The starting design is a 63-residue minibinder whose two helices sit against a largely helical face of its target, a DUF4296 domain-containing protein from Prevotellaceae. All structures and binding outcomes here are computed predictions, not measurements.

Target sequence: MKRILFILILLCEWGISLSAQEVYQEIMRLSKKVAEDKSKDLETRKVATFKVDELKYMAMKTRELMSDSTVRVLDVQAYAMYDFVNLFLRRLGEAKKKSAKEAVIARFRAASINNSRFNDMDHDLVLSYYDNSNYLTRFSLDTDWVKALAEIRSQR

Starting design: ESLEEKAERLAREIAALKVLSAKLEALADKNPGNTEIHAALDAAYDLRMKKVLEYRETQEKIQ

This is the structural model for those sequences.
């Protein structure tokens, strides 16, 4: 107890403030900035638009279903989503042949759809990107990103 | 290093990265075409986010 209080006093003294959703908020801010930046290519902005919509979705579902302990899950899920998307784009860029690119796409889409977070039956909403060929990030909004990322990393 | 010492170290690193990010944002605004500044900013954001998650995990182990 006394050591925890001391740590909190030090954080206040150095001007540090940690919100329960600091990582979520930072990813949201960065994604909105990119999505709205018309100097960036359209595909980059569309990937950022996906991230914004995913963050809105997970926050909405978290508030619908939640206890106090699940608020911290937003930061963990937000970072896992960010990491999953970055890894996807990297492996897609490294794949040289059309067949190799298709395999990367299929593998990441499978990891998304096979790992539901909320078992949300609003299929029109949760599959809106999954079924949209105009987007590169064709994933379910109802993905458990921690599990999906772990699945991708275990298949190395 | 104890769990309390680790939490204190992470808190200091997070605070330093927040200051660094603010300075890099200002520099990037003055130099919008400089890809090295933007790369440094991206790395600082990523490292800070990882440390925040690690800090919270460490605090859970203390309690």
């Amino acid at each position: 107890m006394k050591r925890i209080l001391f740590i909190l006093i030090l954080l206040c003294e150095w001007g540090i403030s940690l919100s329960a959703q600091e990582v979520y908020q930072e990813i949201m801010r960065l994604s909105k900035k990119v999505a709205e930046d018309k100097s960036k290519d359209l595909e980059t902005r569309k990937v950022a638009t996906f991230k914004v919509d995913e963050l809105k979705y997970m926050a909405m579902k978290t508030r619908e279903l939640m206890s106090d302990s699940t608020v911290r899950v937003l930061d963990v899920q937000a970072y896992a989503m960010y990491d999953f998307v970055n890894l996807f784009l990297r492996r897609l860029g490294e794949a040289k042949k059309k067949s190799a690119k298709e395999a990367v796409i299929a593998r990441f889409r499978a990891a998304s759809i096979n790992n539901s977070r909320f078992n949300d039956m609003d299929h029109d909403l949760v599959l809106s990107y999954y079924d949209n060929s105009n987007y590169l990030t064709r994933f379910s909004l109802d993905t458990d990103w921690v599990k999906a990322l772990a699945e991708i990393r275990s298949q190395r | 290093e104890s769990l309390e010492e680790k939490a204190e170290r992470l808190a200091r690193e997070i605070a330093a990265l927040k200051v660094l990010s603010a300075k890099l944002e200002a520099l990037a605004d003055k130099n919008p075409g400089n890809t090295e500044i933007h790369a440094a900013l991206d790395a600082a954001y990523d490292l800070r986010m990882k440390k925040v998650l690690e800090y919270r995990e460490t605090q859970e182990k203390i309690q």

The binder's second helix makes most of the contacts. Its Met49 and Leu53 rest on a hydrophobic patch around the target's Val23 and Tyr79, while its Arg48 pairs with the target's Glu22 and Glu26. From the first helix, Glu25 reaches the target's Arg29.

## Tyr45 to Arg

For predicted binding, changing the binder's Tyr45 to Arg is detrimental. This second-helix tyrosine hydrogen-bonds to the target's Arg29 and leans on its Leu30. The variant cannot be placed reliably, so repulsion between the arginines is only a plausible explanation.

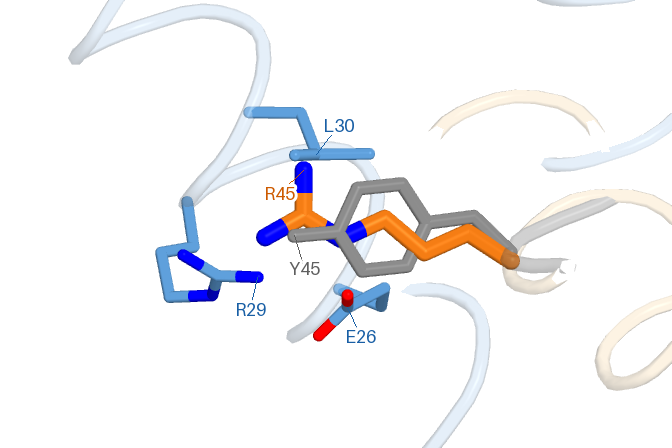
Tyr45 to Arg, overlaid on the earlier pose, with the old side chain gray, the new one orange and the target's Glu26, Arg29 and Leu30 blue. These views use one predicted model apiece and draw its polar contacts as dashes; the discussion ignores those that don't recur across predictions.

## Met49 to Tyr

With Met49 to Tyr, the binder's modelled hold loosens. Methionine lies among the target's Val23, Glu26, Ile27, Tyr79 and Tyr82. A rigid ring may not fit where that flexible chain does, though the variant's pose is uncertain.

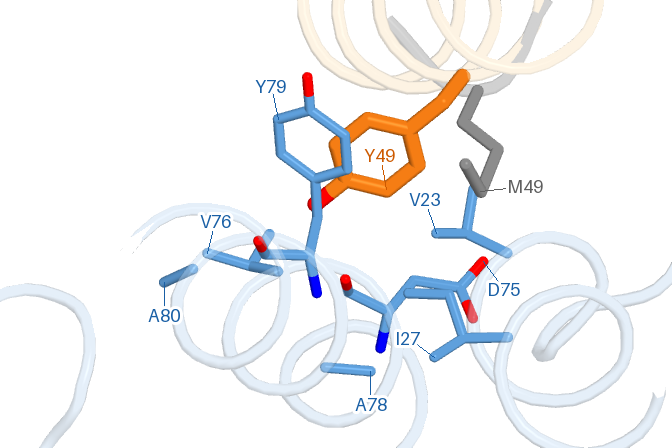
Met49 to Tyr, overlaid on the earlier pose, near the target's Val23, Ile27 and Tyr79.

## Gln63 to Ser

Against the best design so far, Gln63 to Ser is predicted to leave binding about the same. Neither side chain at the binder's C-terminus keeps steady contact with the target, and the starting design stays.

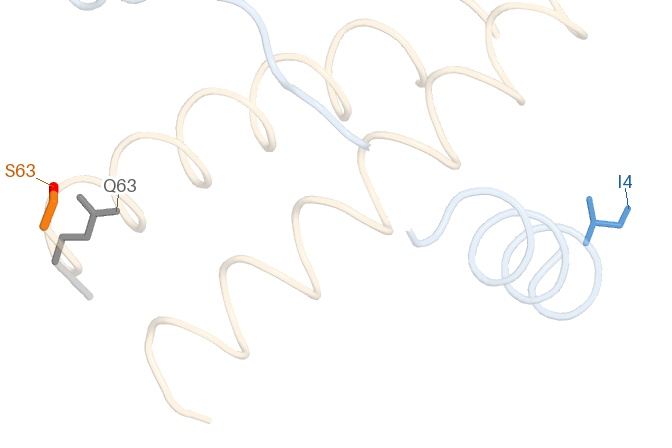
Gln63 to Ser, shown with the target's Ile4.

## Gln59 to Tyr

Gln59 to Tyr is detrimental to computed binding. The glutamine, late in the second helix, has no consistent target partner, and the variant has no dependable pose, so the contacts do not explain the loss.

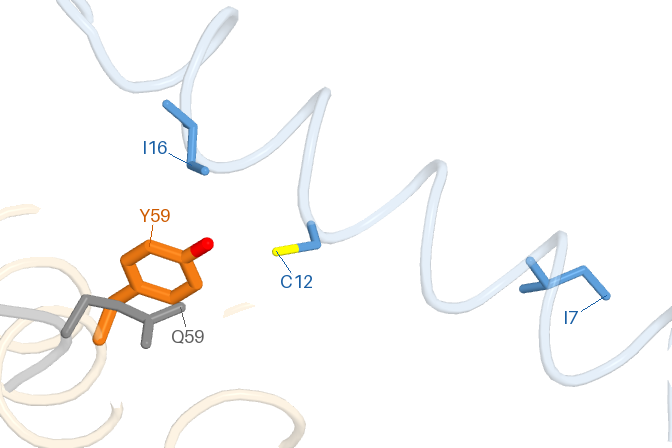
Gln59 to Tyr, shown with the target's Ile7, Cys12 and Ile16.

## Glu8 to Ile

With Glu8 to Ile, in the first helix, the predicted grip weakens. The glutamate makes no lasting contact with the target and the variant's placement is uncertain, leaving this result unexplained too.

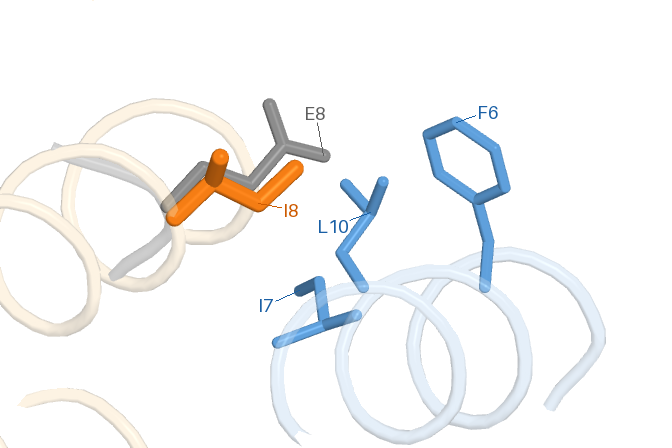
Glu8 to Ile, overlaid on the earlier pose, with the target's Phe6, Ile7 and Leu10.

## Arg56 to Gln

Arg56 to Gln is predicted to make a far better binder. On the second helix, arginine forms a salt bridge with the target's Asp75, touches its Ala20 and hydrogen-bonds to the backbone of its Ser19 and Ala20. Glutamine keeps the Ser19 bond, hydrogen-bonds to Asp75 and settles against the target's Arg72. A neutral amide probably suits this spot because it can engage Asp75 without bringing positive charge near Arg72. Although the binder's Tyr45 loses its bond to the target's Arg29, the substitution is carried forward.

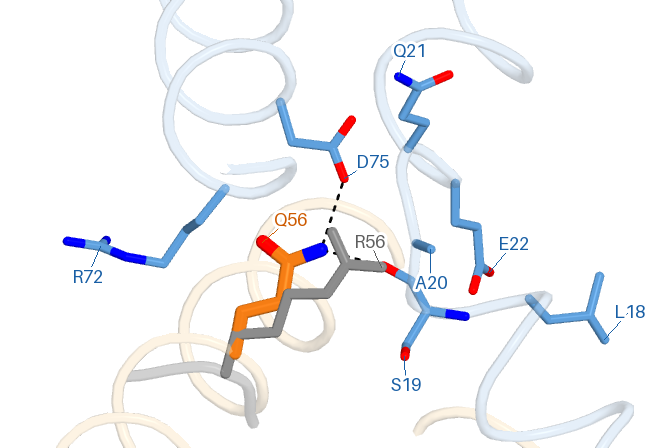
Arg56 to Gln, among the target's Ser19, Ala20, Arg72 and Asp75.

## Met49 to Leu

For modelled binding, Met49 to Leu is harmful. Leucine keeps methionine's contacts with the target's Val23, Ile27, Tyr79 and Tyr82 and adds its Glu26, while the binder's Arg48 comes close to the target's like-charged Arg29. The branched side chain may fit less well, but the contacts give no clear cause.

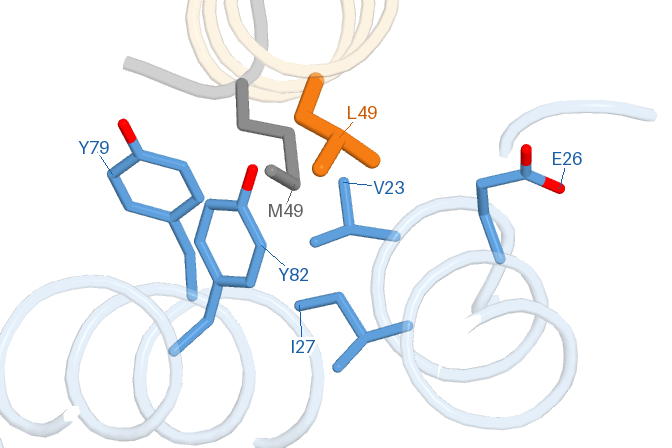
Met49 to Leu, among the target's Val23, Glu26, Ile27, Tyr79 and Tyr82.

## Glu25 to Asp

With Glu25 to Asp, the expected hold loosens sharply. In the best design so far, this glutamate forms salt bridges with the target's Arg29 and Lys33. Aspartate keeps the charge but is one methylene shorter and may not reach them, though there is no trustworthy pose to confirm that.

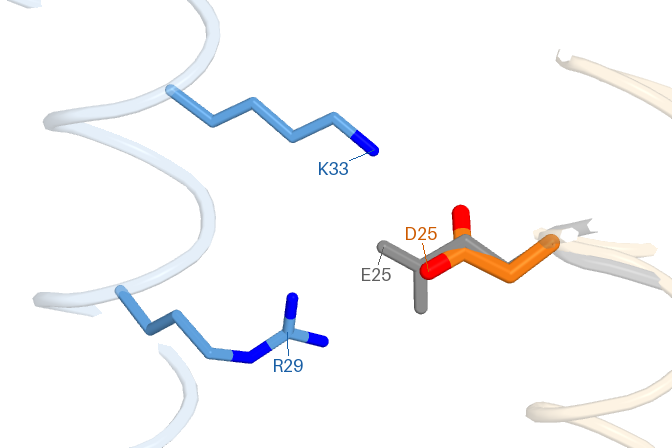
Glu25 to Asp, overlaid on the earlier pose, beside the target's Arg29 and Lys33.

## Tyr45 to Phe

Against the best design so far, Tyr45 to Phe is predicted to give a better binder. Tyrosine at this stage touches only the target's Leu30, whereas phenylalanine also lies against its Glu26, Ile27 and Tyr82. Removing the hydroxyl seems to let the ring nestle more fully. The binder's Met49 gives up Ile27 and Tyr82, and its Arg48 approaches the target's Arg29, but on balance Phe45 is favored and is kept alongside Gln56.

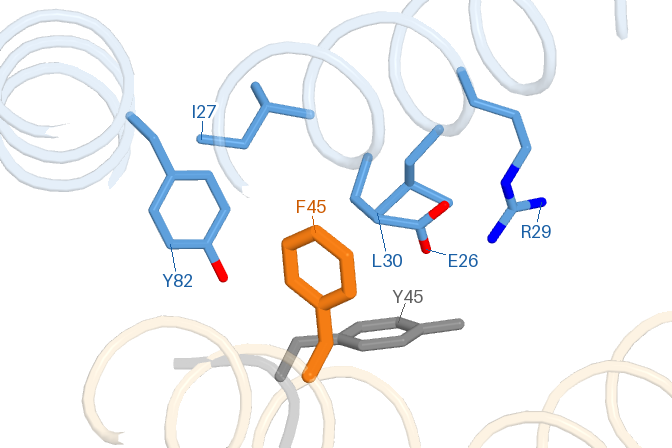
Tyr45 to Phe, among the target's Glu26, Ile27, Arg29, Leu30 and Tyr82.

## Glu25 to Pro

For predicted binding, Glu25 to Pro is severely detrimental. The salt bridges to the target's Arg29 and Lys33 vanish, and proline finds no steady partner. The binder's Asp29 also loses Lys33, and its Arg48 stops packing against the target's Glu26. Besides removing the charge, proline may distort the first helix.

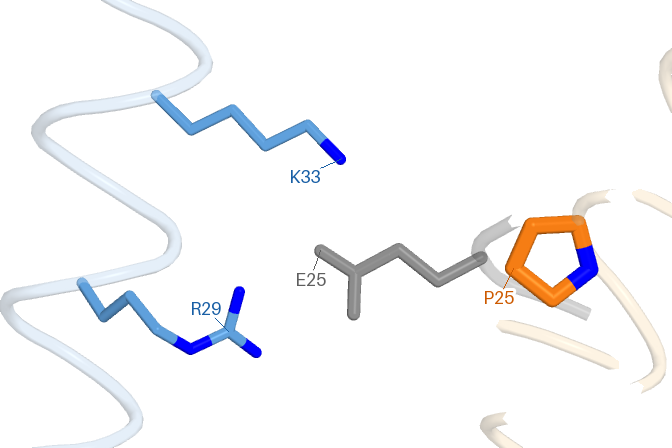
Glu25 to Pro, with the target's Arg29 and Lys33.

## Asp29 to Tyr

With the binder's Asp29 changed to Tyr, the computed hold slackens greatly. This first-helix aspartate pairs with the target's Lys33, while tyrosine makes no stable contact. The binder's Glu25 loses Lys33 too, suggesting that the two acids hold the lysine together, and its Arg48 again loses packing against the target's Glu26.

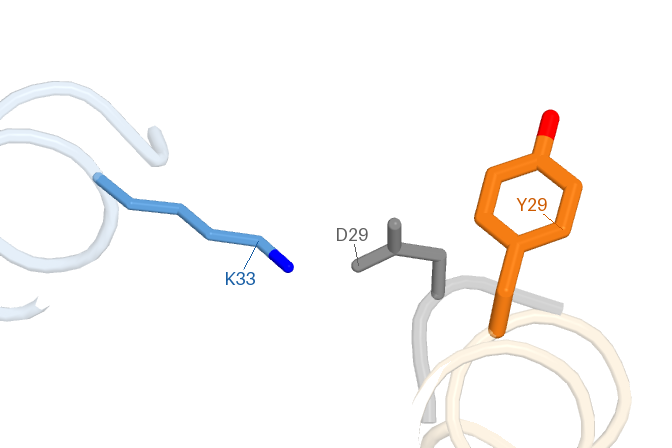
Asp29 to Tyr, with the target's Lys33.

## Lys50 to Trp

Lys50 to Trp is expected to leave a far poorer binder. Both side chains rest on the target's Tyr79 from the second helix, but the binder's Asp46 now trades its hydrogen bond with Tyr79 for a bond and packing with the target's Tyr82. The bulky indole may force an unfavorable local rearrangement.

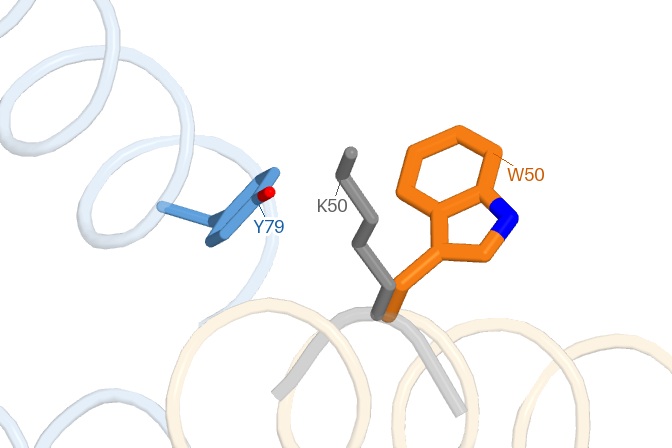
Lys50 to Trp, beside the target's Tyr79.

## Arg48 to Glu

Arg48 to Glu is highly damaging to modelled binding. Despite sitting near the target's Arg29, arginine forms salt bridges with its Glu22 and Glu26. Glutamate would presumably repel both acids, although the variant cannot be positioned with confidence.

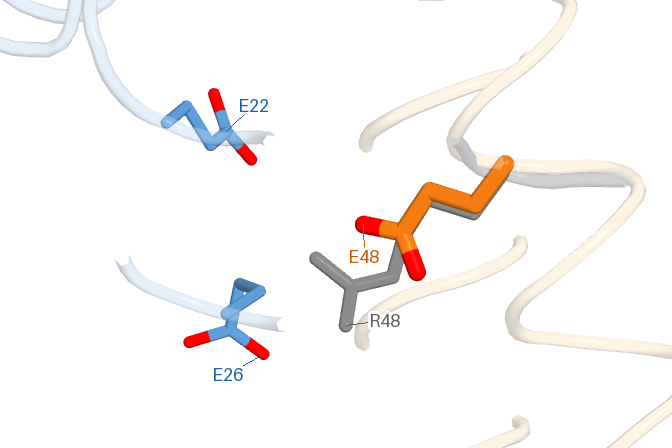
Arg48 to Glu, overlaid on the earlier pose, with the target's Glu22 and Glu26.

## Glu25 to Trp

With Glu25 to Trp, the predicted hold becomes much weaker. Tryptophan lies against the target's Lys33 but cannot replace the salt bridges to it and Arg29. The binder's Asp29 also loses its bridge, and its Arg48 and Gln56 lose packing against the target's Glu26 and Arg72, respectively. Taken with aspartate and proline, this suggests the position needs both charge and reach.

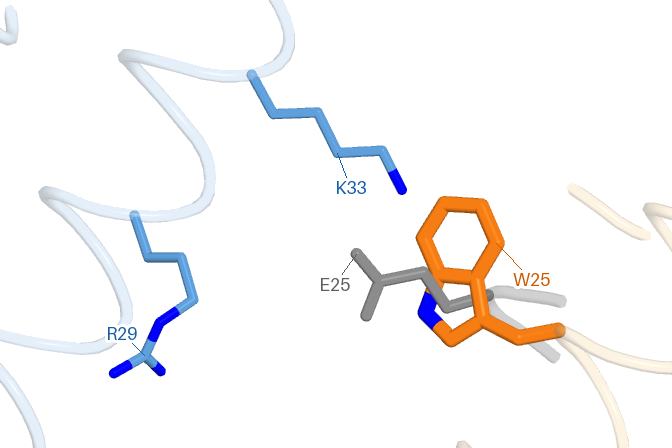
Glu25 to Trp, with the target's Arg29 and Lys33.

## Leu41 to Phe

Against the best design so far, Leu41 to Phe is predicted to yield a better binder. Leucine, on the second helix, has no persistent target contact, whereas phenylalanine reaches the target's Leu30. The larger ring probably extends the hydrophobic surface begun by the binder's Phe45, one turn away, and it is carried forward.

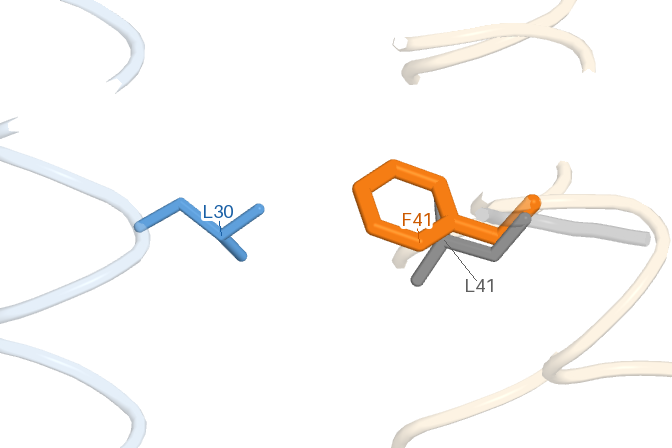
Leu41 to Phe, beside the target's Leu30.

## Phe45 to Tyr

For computed binding, returning Phe45 to Tyr is detrimental. Tyrosine still touches the target's Glu26, Leu30 and Tyr82 and hydrogen-bonds to the backbone of its Glu26 and Ile27, but no longer packs against Ile27. Those bonds may not repay the cost of taking a hydroxyl out of water. Phenylalanine stays.

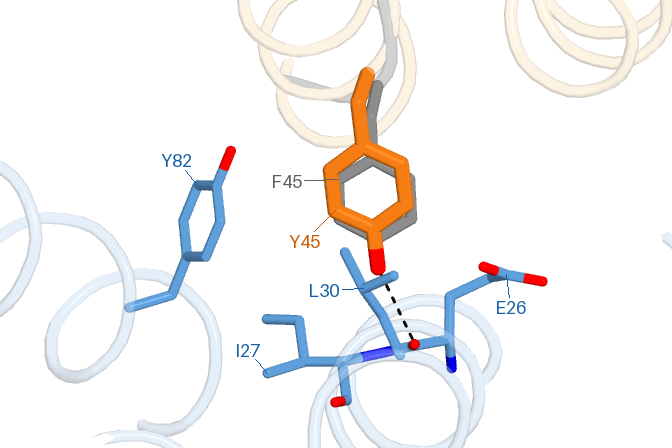
Phe45 to Tyr, among the target's Glu26, Ile27, Leu30 and Tyr82.

## What the target wants

The best design overall combines Arg56 to Gln, Tyr45 to Phe and Leu41 to Phe. It is predicted to bind far better than the start, with a confidently modelled interface.

Final design: ESLEEKAERLAREIAALKVLSAKLEALADKNPGNTEIHAAFDAAFDLRMKKVLEYQETQEKIQ

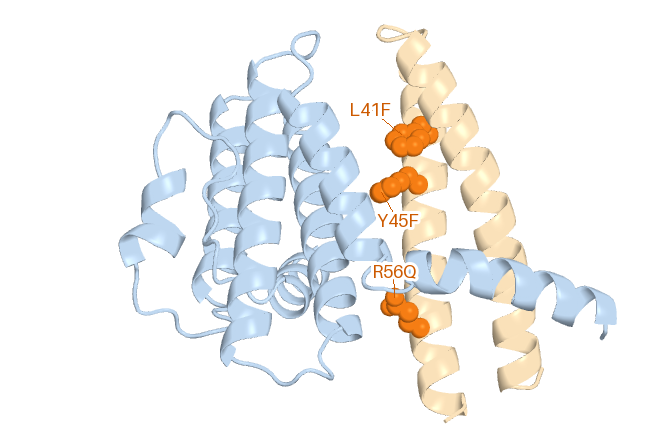
The final complex, with the target pale blue, the binder pale orange and the side chains that differ from the start as orange spheres.

The predictions favor a hydrophobic center on the binder's second helix. Phenylalanines at 41 and 45 cover the target's Leu30, while flexible Met49 and its neighbor Leu53 meet the target's Val23 and Tyr79. Around that center they favor matched charges: the binder's Glu25 for the target's Arg29 and Lys33, its Asp29 for that same lysine, and its Arg48 for the target's Glu22 and Glu26. At binder position 56, between the target's oppositely charged Arg72 and Asp75, neutral glutamine is much preferred to arginine.

On the binder, the predictions argue against shortening or removing the acid at 25, replacing the one at 29 with tyrosine, or reversing the charge at 48. They also disfavor tyrosine or arginine at 45, leucine or tyrosine at 49, and tryptophan at 50. Even positions without steady target contacts, such as 8 and 59, cannot be assumed free to change.